Substitutions in a nanobody designed against tRNA (Cmo5U34)-methyltransferase

The nanobody covers a helix, the loop that follows it and the adjoining β-strand on the surface of tRNA (Cmo5U34)-methyltransferase from Bacillota. All structures and effects on binding described here are computed predictions, not measurements.

Target sequence: MRDNKTSQAAADYDVNVDKTIPRYHLFHDEILDLVKAAVPRPSAWLDTGCGTGTLIVKAMAEFGSTRFVAADPAPAMLQLAAEKLANSKVSFVLAGSEDLDYTDNFDVITAVMVHHYLDAAGRRQATGNCYRMLKPGGIYITFETIQPDTAAGTQIGLARWRRTQVLNGKSPEAADRHISRYGTELQPVTLAAHRQLLTAAGFSPVEVFWVSGMQAGFYGIK

Starting nanobody: QVQLVESGGGVVQPGRSLRLSCAASGFTSGILLMGWYRQAPGKQRELVASIFTQGGTPNYADSVKGRFTISRDNSKNTMYLQMNSLKPEDTAVYYCATILQLEGRAYRYWGQGTQVTVSS

A model of the two together, with the target as the first chain:
């Protein structure tokens, strides 16, 4: 039985995510670089959909006085994150983004590969909650799987994504099972729809700062 | 200050059972995770079983699934490891551990360990 919403059991996630998501480790590096430029001394950082806590481990090395909140709706993920982050300035919350109720609390909120599982209403609620939970001047940073602008673009993008997974060591059958989640378990939207979502939530400016294959990174400032 | 005290270790023959207990004292709220770890001579300490206190199913190492059961008694602040069908490979020092969250920090606490020896 699957114990989280990703394509991998929580126990296998850290080992297998690099085979599935091209350049996954660069997402974290780009987030850290962006935070250094935009909010160089954050006092509080929420990672919502924190998974096994890898981003927080990296962020703690760079932001030594920051307190972190690690939120995830999957108990199996938080269990692994707690093991990884024991004896650290972090607290853990069993919740999804749509259920968190902080207000004006964080300088940085990150959601890495999280909100693309939500339908339109859930995505609006999660994004609106992230806006509410930020302090004025705070930054929201998210990476998601995206929908290309055209049907042909989608087909080509999925073919490229499949090919990359096989090249990274997945069997063709495993890559096909993962790709079949696109448009079913994953509910990606276009870059334009992402910009509109963030702008409608109240963020200004809103930027696309990363695009790689079928994934993109966005930020908005409160 | 939180202290963890293990008991129930000993020497048993293969196929037999033992029940380990871990008593927590220094009472605080906010226990996030409770678990059993073991370390055999010359090996690294490994997870045996753990419980996330806010839900989900217990996590077990593959080597003990179906033979070991972790449980807790919240009224006594006590955690248990029922070890059935013991094998010589289960010989190790067994440690109780918790992760406590308090005032924005997560703290790991270890017990002293209890020896389990499975030999014919």

Numbering is sequential along each chain and follows no antibody scheme. At the start, binder residues L33, Y37, S50 and F52 face the target helix around Q79 and E83, while CDR3 runs along target residues A86 to F92. Each round is compared with the reference, the best design up to that point.

1. R105I, in CDR3, gives a variant predicted to bind much less strongly than the reference. Both side chains rest against target K89, and binder A106 gains contact with target F92, so the contacts do not explain the drop. A β-branched residue may fit poorly between binder G104 and A106, which both hydrogen-bond to the target backbone. The starting design remains the reference.

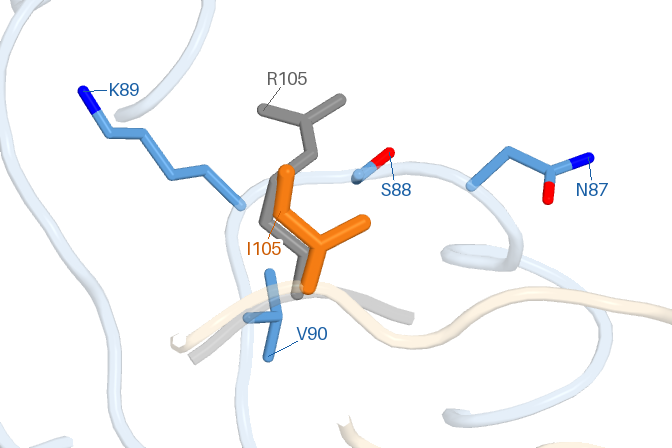
R105I beside target N87 to V90, with the old side chain in gray, the new one in orange and target residues in blue. The close-ups each come from a single predicted structure, whose polar contacts are dashed; only those that persist from model to model count as bonds in the text.

2. I99L, in CDR3, appears to compromise predicted binding. Leucine keeps the contacts with target A82 and A86 and adds F92. However, binder L33 leaves target E83, and backbone-mediated hydrogen bonds to target Q79 and E83 disappear. These losses along the helix may outweigh the added nonpolar contact, and isoleucine is retained.

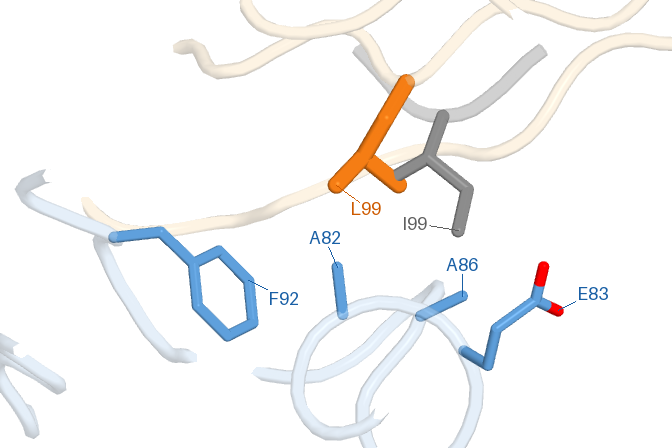
I99L with target A82, E83, A86 and F92.

3. The F52I variant, altered in CDR2, is expected to bind the target less well. Phenylalanine spans target P75, L78 and Q79, whereas isoleucine reaches only the latter two. The broad ring probably covers this end of the helix better than a smaller, branched side chain does. F52 stays.

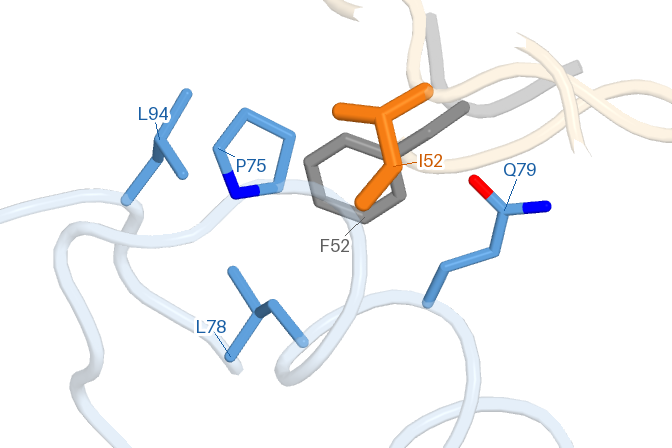
F52I with target P75, L78, Q79 and L94.

4. When I99Y is assessed, the variant is predicted to bind about as strongly as the reference. Tyrosine keeps target A82 and exchanges A86 for E83. Binder Y37 and Q54 gain hydrogen bonds to target Q79 and the L94 backbone, respectively, while binder L33 loses its helix contacts. Gains and losses plausibly cancel, and the substitution is not adopted. Since tyrosine is tolerated, bulk alone cannot explain the result with leucine.

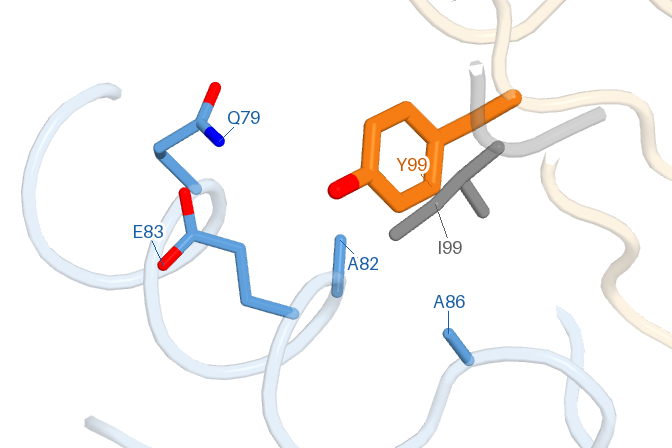
I99Y with target Q79, A82, E83 and A86.

5. G56L, in CDR2, appears to weaken binding in the model. Glycine only grazes target P75, and leucine finds no stable partner. Binder T57 now meets target P75, but binder L33 and I99 lose contact with target E83 and A86, respectively. The loop may depend on the flexibility of glycine, which is retained.

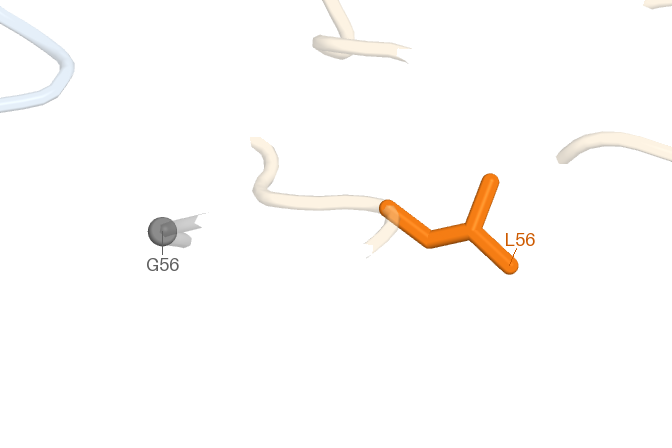
G56L, with the previous binder superimposed on the new pose and no target residue near enough to be drawn.

6. The R105Y variant is predicted to bind the target better. Where arginine touches only target K89, tyrosine lies along N87, S88 and K89 and hydrogen-bonds to the N87 backbone. Binder Q54 also gains contact with target L94. A flat ring seems to suit this target loop. Removing a positive charge near the lysine is unlikely to be sufficient, because isoleucine does that too. This variant becomes the reference.

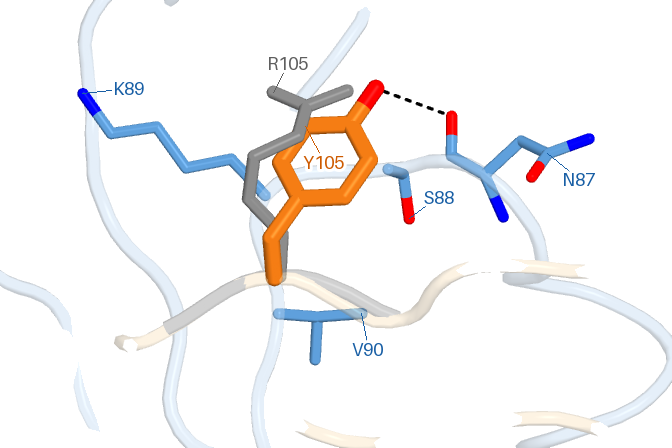
R105Y with target N87, S88, K89 and V90.

7. With Q101N, in CDR3, computed binding is far weaker than that of the reference. Asparagine preserves the contact with target S91 and the hydrogen bond to the F92 backbone, but no longer packs against F92. The extra methylene of glutamine probably lets it bond to the strand and lie against it at once. Q101 is kept.

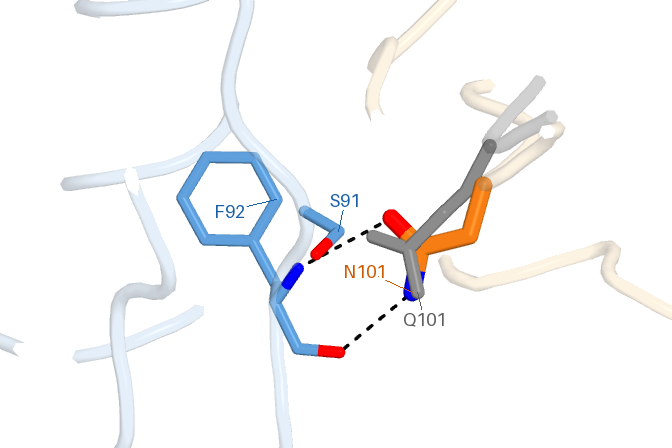
Q101N with target S91 and F92.

8. Y105F appears neutral for predicted binding. Phenylalanine loses the hydrogen bond to the backbone of target N87 but still covers N87, S88 and K89. This suggests that the ring, more than the hydroxyl, accounts for the gain in round 6. The reference keeps tyrosine.

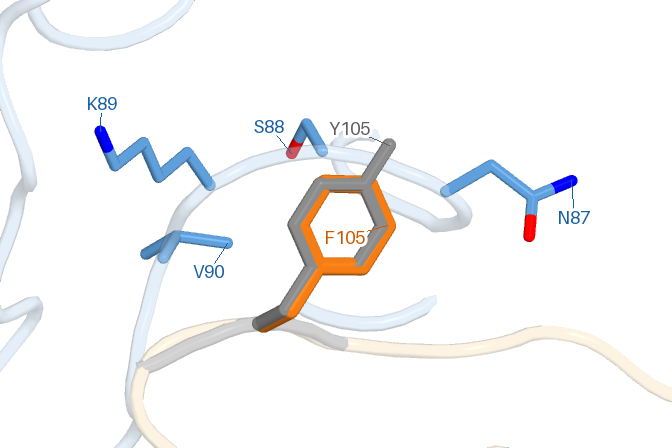
Y105F with target N87, S88, K89 and V90.

9. The Y107H variant, altered in CDR3, is expected to bind about equally well. Either ring only brushes target N87, so there is presumably little interaction to gain or lose. The reference is unchanged.

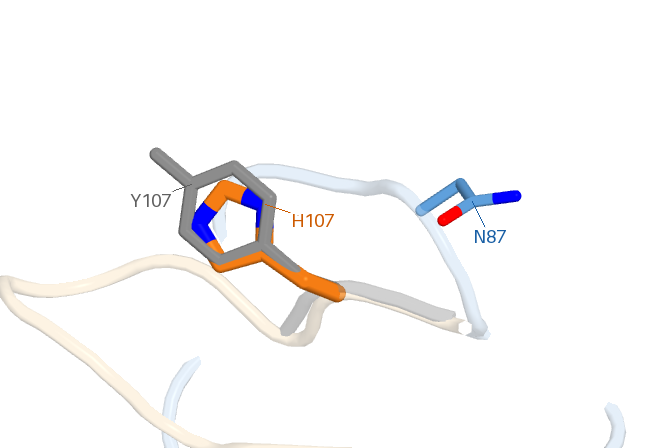
Y107H with target N87.

10. G104Y, also in CDR3, yields a variant modelled to bind about as strongly as the reference. The main-chain hydrogen bond with target V90 survives, and the new ring reaches target R67 without evident benefit. This position seems to contribute mainly through its backbone, and the substitution is not carried forward.

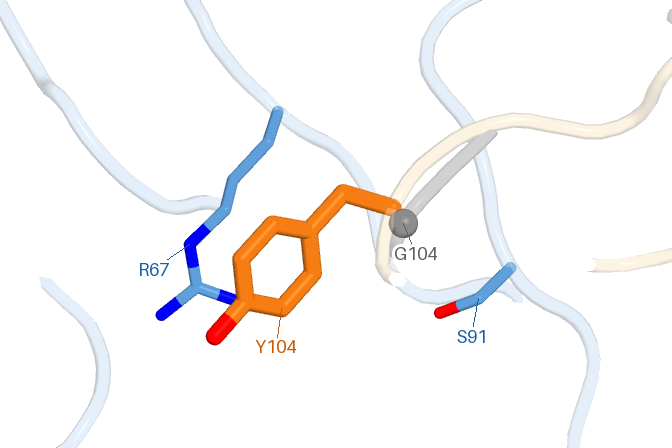
G104Y with target R67 and S91.

11. Q54N, in CDR2, appears to leave predicted binding about the same. The shorter amide largely withdraws from target L94, but binder F52 takes up contact with that residue, which may compensate. Contacts around target Q79 also rearrange, with both gains and losses. Glutamine stays.

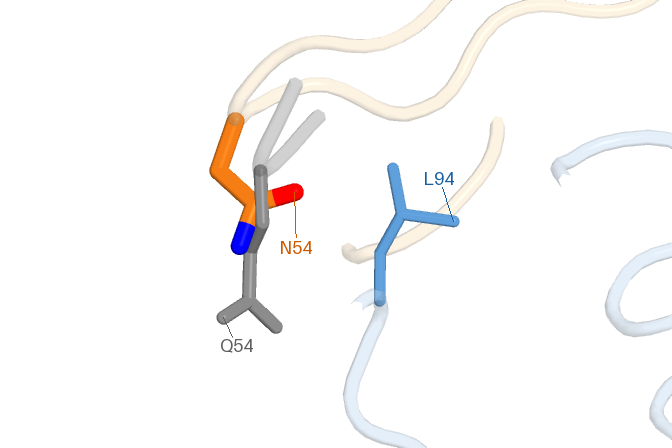
Q54N with target L94, the previous binder being superimposed on the new pose.

12. The S50V variant, altered in CDR2, is predicted to bind the target less well. Serine hydrogen-bonds to target Q79 through both side chain and backbone, whereas valine merely rests against it. A small polar residue is probably the better partner for this amide, and S50 is retained.

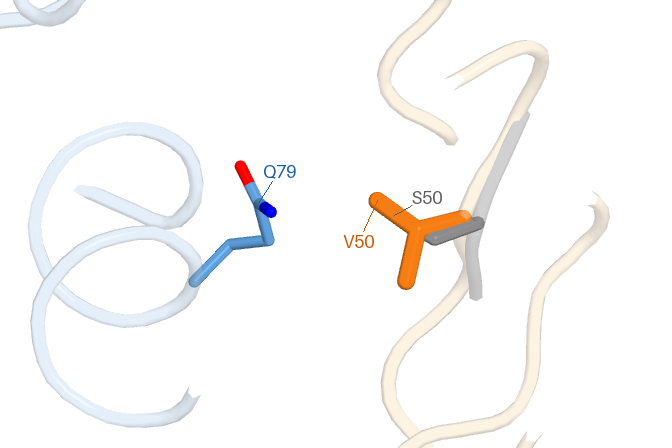
S50V with target Q79, the previous binder being superimposed on the new pose.

13. For G55Y, in CDR2, predicted binding falls far below that of the reference. Glycine makes only marginal contact with target P75, and tyrosine does no more at target L94. Meanwhile, binder S50 loses its hydrogen bonding to target Q79, and binder L33 leaves target E83. Replacing this glycine may distort CDR2 and disturb its seating on the helix. The substitution is discarded.

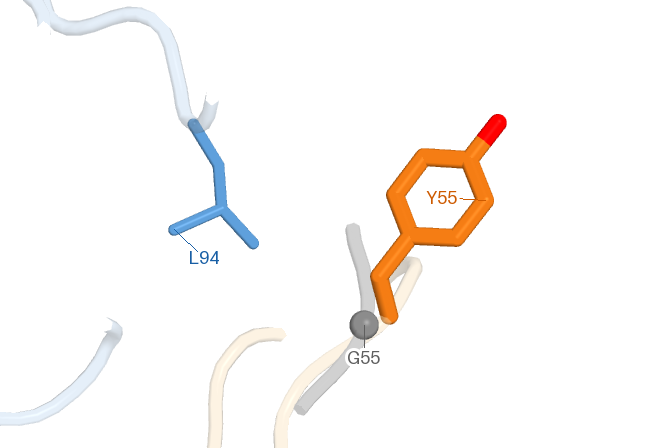
G55Y with target L94, the previous binder being superimposed on the new pose.

14. L32F, in CDR1, appears to boost predicted binding. In the reference, leucine contacts only target F92, whereas phenylalanine reaches L78, F92 and V93, bridging helix and strand. Binder Y37 and L47 gain contacts with target Q79, and binder F52 with target L94, although binder L33 loses its helix contacts and S50 its backbone hydrogen bond. The larger ring probably fills this hydrophobic patch more completely. This variant becomes the reference.

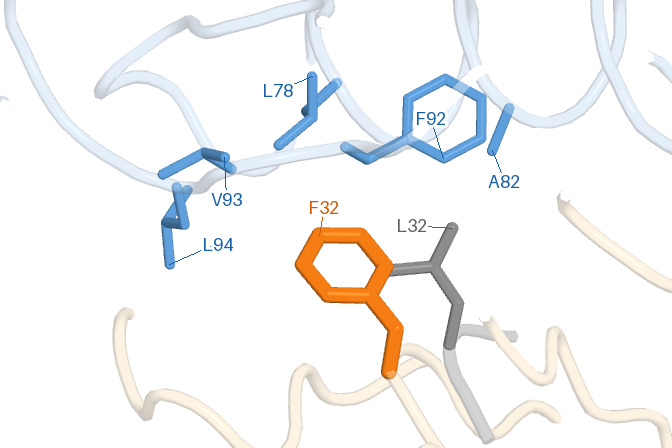
L32F with target L78, A82, F92, V93 and L94.

The best design overall carries L32F and R105Y. It is predicted to bind far better than the starting nanobody, and its interface is modelled with confidence.

Final nanobody: QVQLVESGGGVVQPGRSLRLSCAASGFTSGIFLMGWYRQAPGKQRELVASIFTQGGTPNYADSVKGRFTISRDNSKNTMYLQMNSLKPEDTAVYYCATILQLEGYAYRYWGQGTQVTVSS

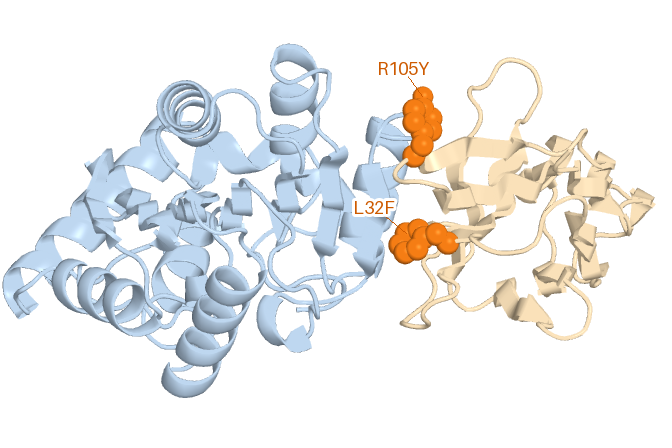
The final complex, with the target in pale blue, the binder in pale orange and the side chains introduced by L32F and R105Y as orange spheres.

For this target, the predictions favor aromatic rings at three binder positions: phenylalanine at 32 for the hydrophobic patch between helix and strand, phenylalanine at 52 for the helix near target P75, and tyrosine or phenylalanine at 105 for the target loop from N87 to K89. They also favor a small polar serine at binder position 50, facing target Q79, and the full reach of glutamine at 101, facing target F92. The modelled interface further rests on backbone hydrogen bonds from binder G104 and A106, and on binder Y37 and R108 engaging target E83, although of these only position 104 is varied.

Binder substitutions Q54N, I99Y, G104Y and Y107H are tolerated without predicted gain. The predictions disfavor β-branched aliphatic residues at binder positions 50, 52 and 105, leucine at 99, a shorter amide at 101, and bulky replacements for the CDR2 glycines at 55 and 56, even though those glycines scarcely contact the target.